User: What surface does this nanobody cover on its target, a bacterial ferrous iron transporter FeoA-like domain-containing protein?

Target: MMPLTMAKAGETVTVRKISGKDDVRQHLAELGFVVDSAVTVVSEIGGNLIVQVKDSRIALDKTMANRIMI

Starting nanobody: QVQLVESGGGLVQPGGSLRLSCAASGFISSSSTMNWVRQPPGKGLEWVSGIILDDNSRTYADSVEGRFTIIRDNDKKMVYLQMTSLKTEDTAVYYCAKDLSYRDLEELYLAILSSEGQGTQVTVSS

Predicted structure:
Amino acid sequence: MMPLTMAKAGETVTVRKISGKDDVRQHLAELGFVVDSAVTVVSEIGGNLIVQVKDSRIALDKTMANRIMI
Amino acid sequence: QVQLVESGGGLVQPGGSLRLSCAASGFISSSSTMNWVRQPPGKGLEWVSGIILDDNSRTYADSVEGRFTIIRDNDKKMVYLQMTSLKTEDTAVYYCAKDLSYRDLEELYLAILSSEGQGTQVTVSS
Repeated sequence: MMPLTMAKAGETVTVRKISGKDDVRQHLAELGFVVDSAVTVVSEIGGNLIVQVKDSRIALDKTMANRIMI
Repeated sequence: QVQLVESGGGLVQPGGSLRLSCAASGFISSSSTMNWVRQPPGKGLEWVSGIILDDNSRTYADSVEGRFTIIRDNDKKMVYLQMTSLKTEDTAVYYCAKDLSYRDLEELYLAILSSEGQGTQVTVSS
């Protein structure tokens, strides 16, 4: 297990856990970050991690990206 | 920019215990994470443990879960890694880091390659 920020660009990983308070976990879940979701790291731009989850590309700041465990 | 200083490493036998310290020299936002990463001999960086400062959520690599505990002392601006049941494969240089990102990891890795990274050495050997 490691934070999403440790994944390499182009890598597809599986969410194992979402850390943090309930409202943060619910917000991430609404964006598609739930246990067993596939996430592909696309790039990093301006300190944000750009990922593909389901049919969406989402920009995560590093505080949110570090809450997603893979 | 916050400066982080690791200490507490040493030589210990398998099954032993050791406590690493990370001293912060400045303000760290409560939205931040604090992390321990390590570099075993001849290998790349490996994430060990992290703590989210706003709710003290703790996470661990599978290889250390149940043996290591990340501890925060907010009054002293310290983060610790309490290690127990140490194994030879835990031998590494240990670093603490704030808010992991691809850029922060790359900067740490470059510092290690140039022999300018500090860290604290843990050696588990009989």

Reply: It covers a hydrophobic patch formed by the target's M1, M2, P3, M6 and M69, along with polar N66 and basic R16, K21, K62 and R67. Numbering is sequential along each chain, with no antibody scheme. All structures and outcomes here are computed, and none has been verified experimentally.

User: What do the binder substitutions R58Y and L105F do?

Reply: R58 grazes target K17, and L105 rests on target M6. The pair is predicted to be harmless but no better, so the starting design remains the incumbent, the best so far. F105 keeps the M6 contact and Y58 has no stable partner, suggesting some tolerance at both positions.

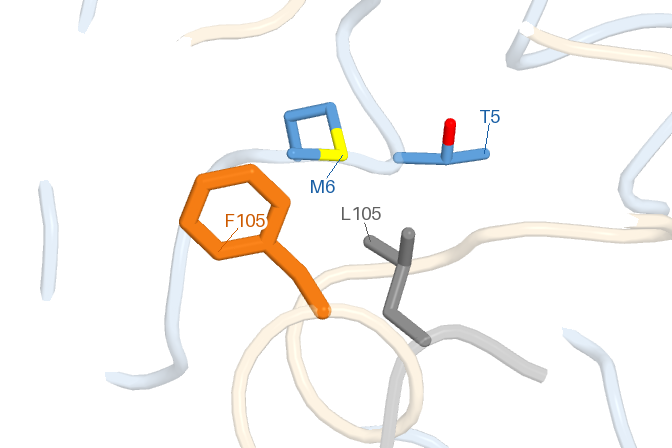
L105F beside target T5 and M6, with the old side chain gray, the new one orange and target residues blue. In every panel, a dashed line is a polar contact in that particular model; only those that persist from model to model count as bonds in the text.

User: What about S31T, D99Q and R103H?

Reply: D99 lies against target K62, while S31 brushes target T63 and R67, and R103 target E44. The modelled interface deteriorates sharply. No reliable pose emerges; losing an acid beside K62 may contribute.

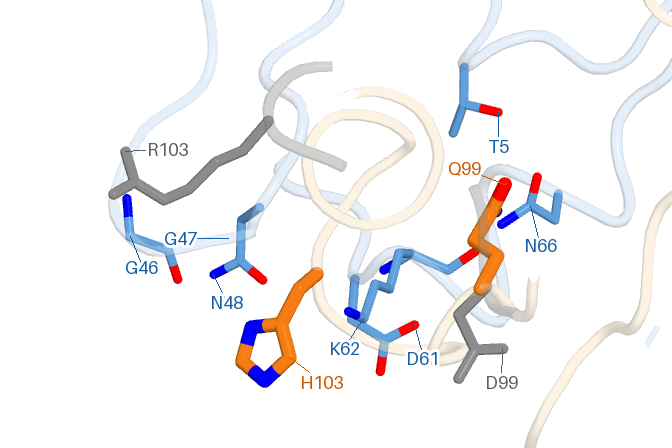
R103H and D99Q with target G47, D61, K62 and N66.

User: And D54W with L100N?

Reply: D54 touches target K21 and forms a salt bridge with R67. L100 contacts target M6, and its backbone hydrogen-bonds to N66. This candidate is predicted to impair binding severely. Its placement is uncertain, plausibly because a charge pair and a hydrophobic contact go together.

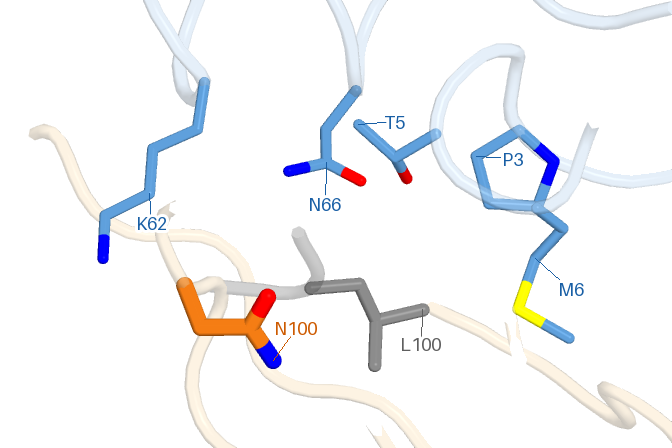
L100N with target P3, M6 and N66.

User: How do S32A and S57T fare?

Reply: S32 has no lasting contact, and S57 skims target S19 and G20. The modelled interface improves, making this the incumbent. T57 settles on S19, and the pose shifts, bringing binder I52 onto target T63 and N66, and binder T33 onto N66. That repacking may explain the gain, though neither substitution can be credited alone.

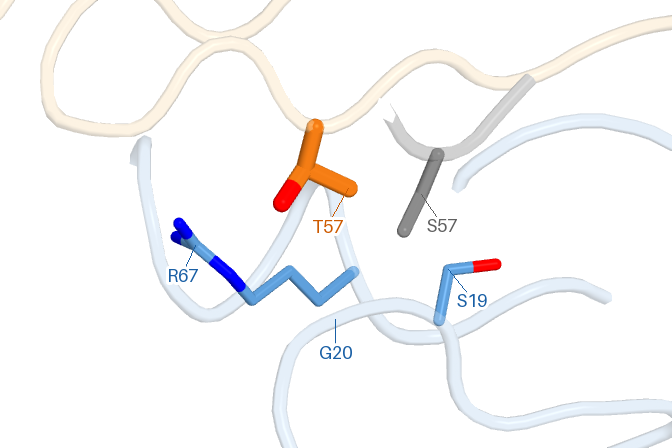
S57T near target S19, G20 and R67.

User: What happens with T57D and S101Y?

Reply: T57 sits on target S19, and S101 hydrogen-bonds to target E44. The pair is computed to be strongly unfavorable. D57 gains a salt bridge to target K17, and Y101 reaches target E44, G47 and K62, but the pose shifts and the recent packing on T63 and N66 disappears. That loss may outweigh the additions.

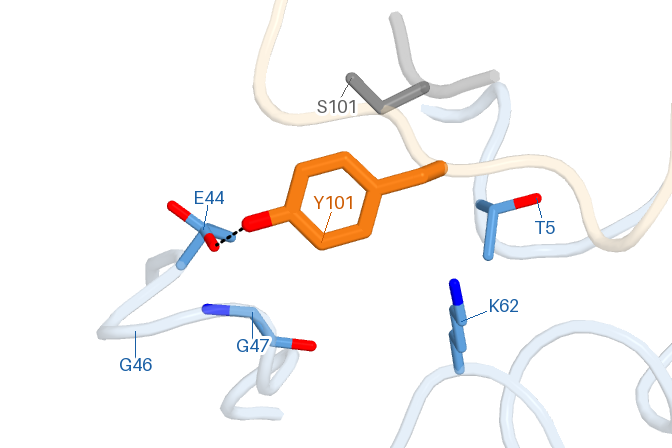
S101Y near target E44, G47 and K62.

User: And D55E with S101Q?

Reply: D55 touches target K21 and pairs with R67, while S101 bonds to target E44. The change is predicted to be very harmful, leaving no dependable pose. Charge is preserved, so the longer side chains may fit poorly.

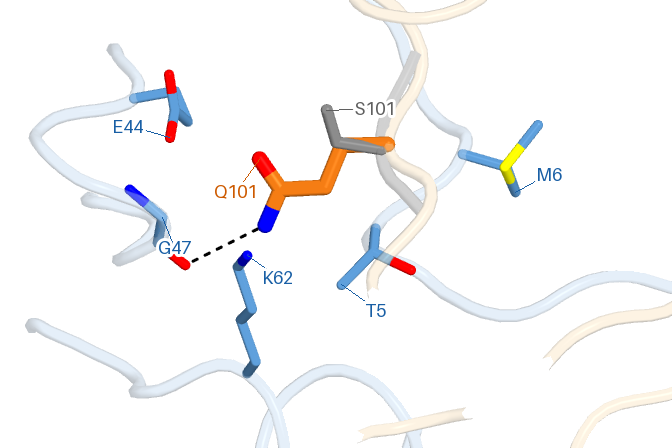
S101Q with target T5, E44 and K62.

User: What about I52Y and S101T?

Reply: I52 nestles against target T63, N66 and R67, and S101 bonds to target E44. The modelled interface deteriorates greatly. Y52 trades T63 for target S19, T101 meets target K62, and binder T57, E65 and D99 lose contacts. The bulky ring may unsettle its surroundings.

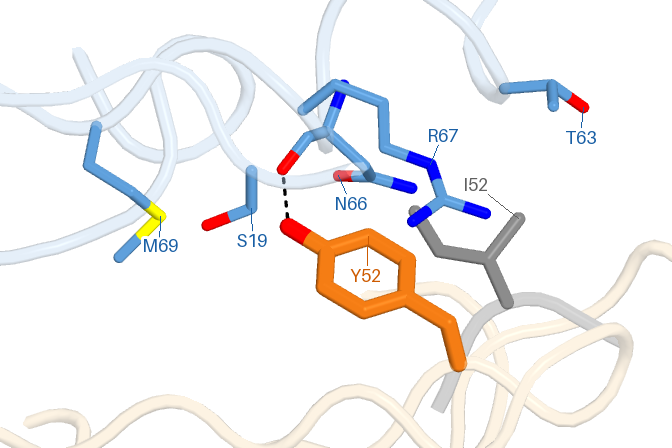
I52Y among target S19, T63, N66 and R67.

User: How about D55I, T59V and S101D?

Reply: D55 engages target K21 and R67, T59 target M69, and S101 target E44. Together they are computed to be highly unfavorable, with no settled pose. Removing an acid near R67 and adding one near E44 could both hurt.

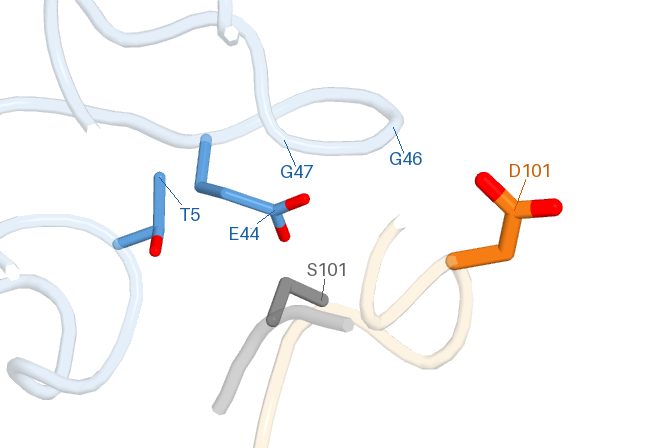
S101D with target T5, E44 and G47.

User: And D55M with L100Y?

Reply: D55 pairs with target R67, and L100 leans on target M6. This candidate is predicted to impair binding heavily and cannot be placed reliably. Methionine cannot form the salt bridge, and tyrosine may crowd M6.

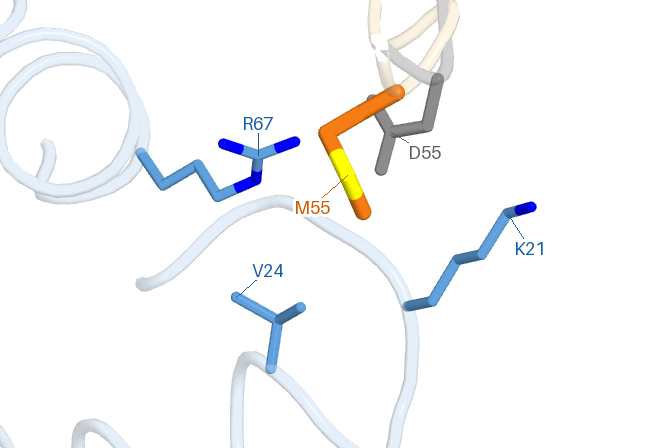
D55M with target K21, V24 and R67.

User: What do S101T and Y102F do?

Reply: S101 bonds to target E44, while Y102 touches target K8 and shares a backbone hydrogen bond with T5. The pair is predicted to be helpful and joins the incumbent. T101 loses the E44 bond, but F102 keeps both contacts and adds target M6 and A7, perhaps fitting better without the hydroxyl. Since S101T is tolerated here, I52Y looks the likelier cause of the earlier setback.

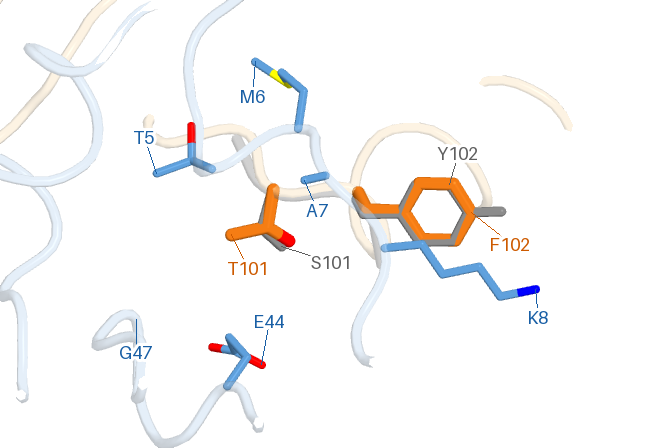
Y102F and S101T beside target T5, M6, A7, K8 and E44.

User: What about I52L and D55N?

Reply: I52 contacts target T63, N66 and R67, and D55 target K21 and R67. Although conservative, the pair is computed to be very unfavorable, with no trustworthy pose. Isoleucine's branching, aspartate's charge or both may matter.

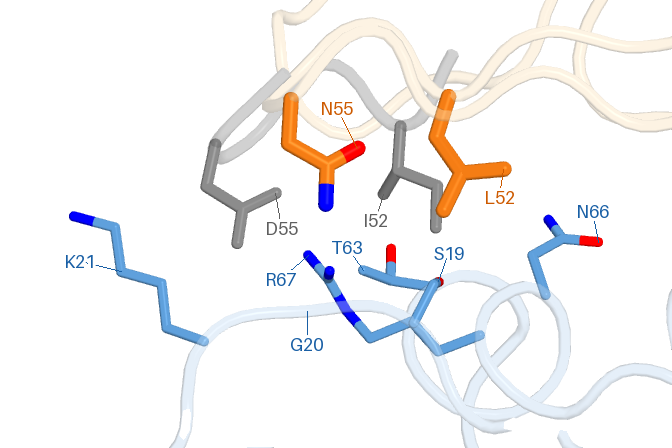
I52L and D55N with target K21, T63, N66 and R67.

User: And S31N, T33V and F102E?

Reply: S31 grazes target K62 and T63, T33 hydrogen-bonds to target N66, and F102 lies along target T5 through K8. The modelled interface deteriorates. N31 stays peripheral and V33 touches T63 and N66, while E102 leaves its patch and sits near target E44. Lost aromatic packing and charge repulsion are plausible causes.

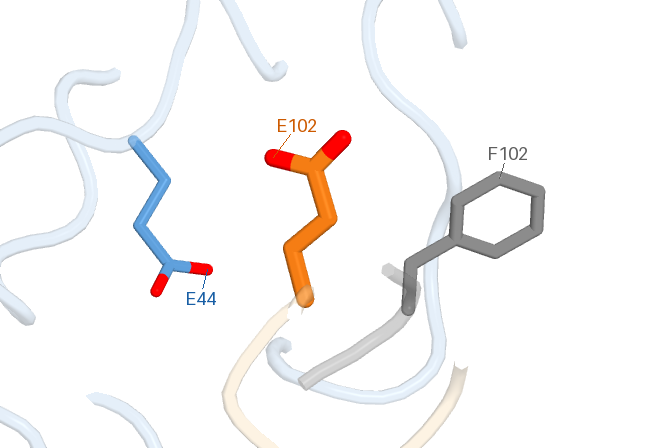
F102E with target E44.

User: How do I52R and F102Y fare?

Reply: I52 rests on target T63, N66 and R67, and F102 on target M6, A7 and K8. The pair is predicted to be severely harmful, and the pose is unresolved. Earlier incumbents carry Y102, so suspicion falls on placing arginine beside the target's positive R67.

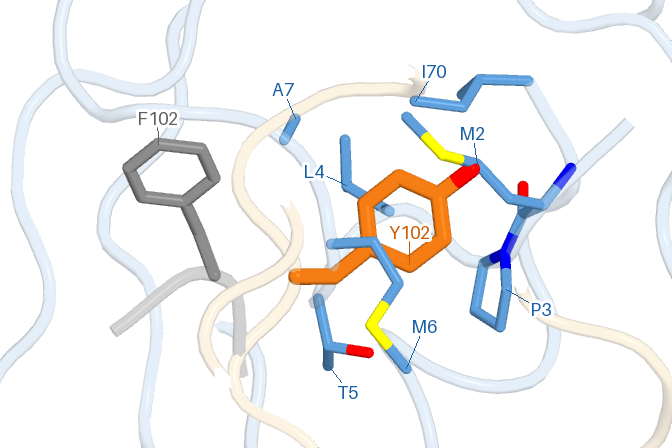
F102Y with target T5, M6 and A7.

User: What about D55S with D99F?

Reply: These aspartates form salt bridges with target R67 and K62, respectively. Replacing them is predicted to impair binding greatly. No clear pose results, probably because two acids facing a basic surface are gone.

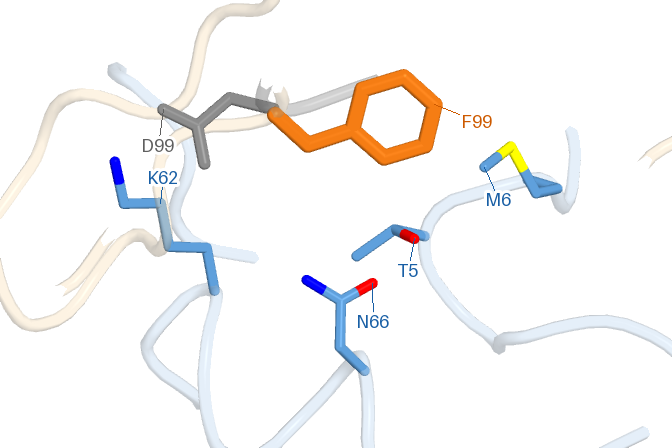
D99F with target M6, K62 and N66.

User: And S31N, T33V and N35S?

Reply: S31 skims target K62 and T63, T33 bonds to target N66, and N35 brushes target M6. The modelled interface improves, and all three enter the incumbent. N31 remains marginal, V33 touches N66 without the hydrogen bond, and S35 has no stable partner, so the contacts do not explain the gain. The result does point toward F102E as the earlier trio's liability.

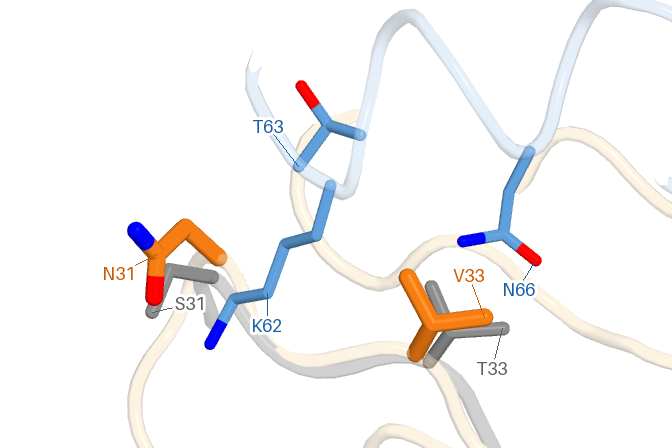
T33V and S31N near target K62, T63 and N66.

User: What do D55Y and L100K do?

Reply: D55 pairs with target R67, and L100 covers target M6. This candidate is computed to be markedly unfavorable. Y55 still touches R67, but the salt bridges from binder positions 54, 55 and 103 vanish, and K100 hardly reaches M6. Both charge pairing and hydrophobic fit seem to suffer.

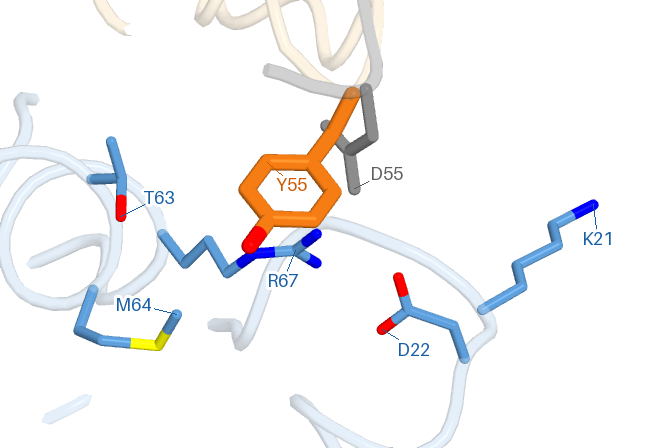
D55Y near target K21, T63 and R67.

User: How about A32D and D55N?

Reply: A32 lightly touches target K62, and D55 pairs with target R67. The modelled interface deteriorates drastically, leaving no credible pose. Asparagine keeps roughly aspartate's shape, so the missing charge may matter, though A32D could also be responsible.

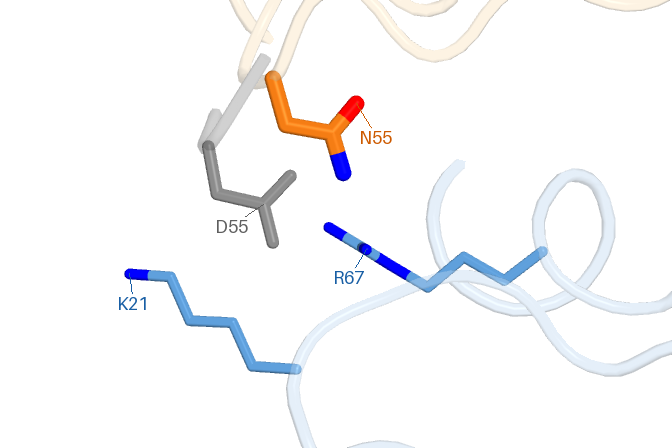
D55N with target K21 and R67.

User: And I52D with R103Q?

Reply: I52 lies on target T63, N66 and R67, and R103 forms a salt bridge with target E44. The pair is predicted to be very harmful. The binder finds no definite position, possibly because it gives up both nonpolar packing and a charge pair.

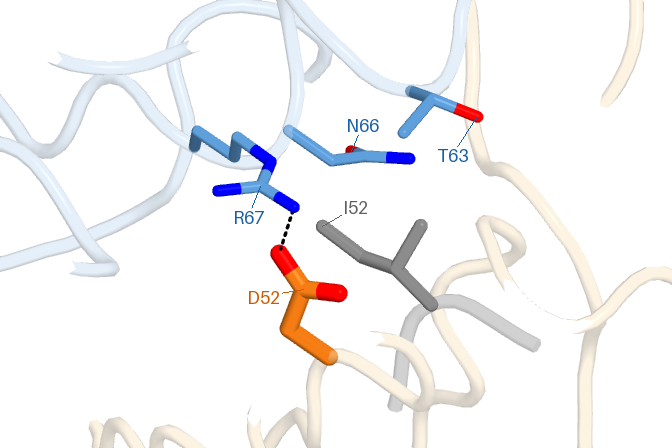
I52D with target T63, N66 and R67.

User: Which design comes out best?

Reply: The incumbent carrying S31N, S32A, T33V, N35S, S57T, S101T and Y102F is predicted to improve binding greatly over the start.

Final sequence: QVQLVESGGGLVQPGGSLRLSCAASGFISSNAVMSWVRQPPGKGLEWVSGIILDDNTRTYADSVEGRFTIIRDNDKKMVYLQMTSLKTEDTAVYYCAKDLTFRDLEELYLAILSSEGQGTQVTVSS

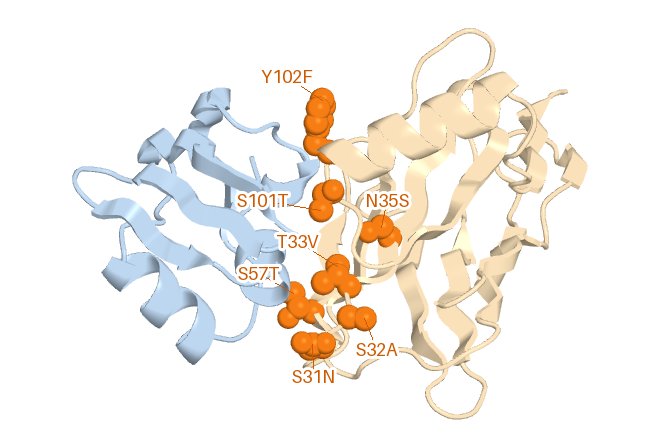
The whole final complex, with the target pale blue, the binder pale orange and the substituted side chains as orange spheres.

User: What does this target want from a binder?

Reply: The predictions favor acids facing its basic residues: binder D54 and D55 at target R67, D99 at K62, D62 at R16 and E65 at K17. Binder R103 supplies the opposite charge for target E44.

They also favor closely fitted packing. Binder W47 covers target M1, M2, P3 and M69, L100 meets M6, and the plain aromatic ring of F102 spans M6 through K8. Compact, beta-branched side chains suit other sites: binder I52 on target T63, N66 and R67, V33 on N66, T57 on S19 and G20, T59 on M69 and T101 on E44.

The predictions argue against replacing binder I52, D55, D99 or L100, or putting acids at binder positions 101 and 102, near target E44. Even conservative changes at 52 and 55 accompany large predicted losses, although every candidate combines substitutions, so each position's share remains an inference.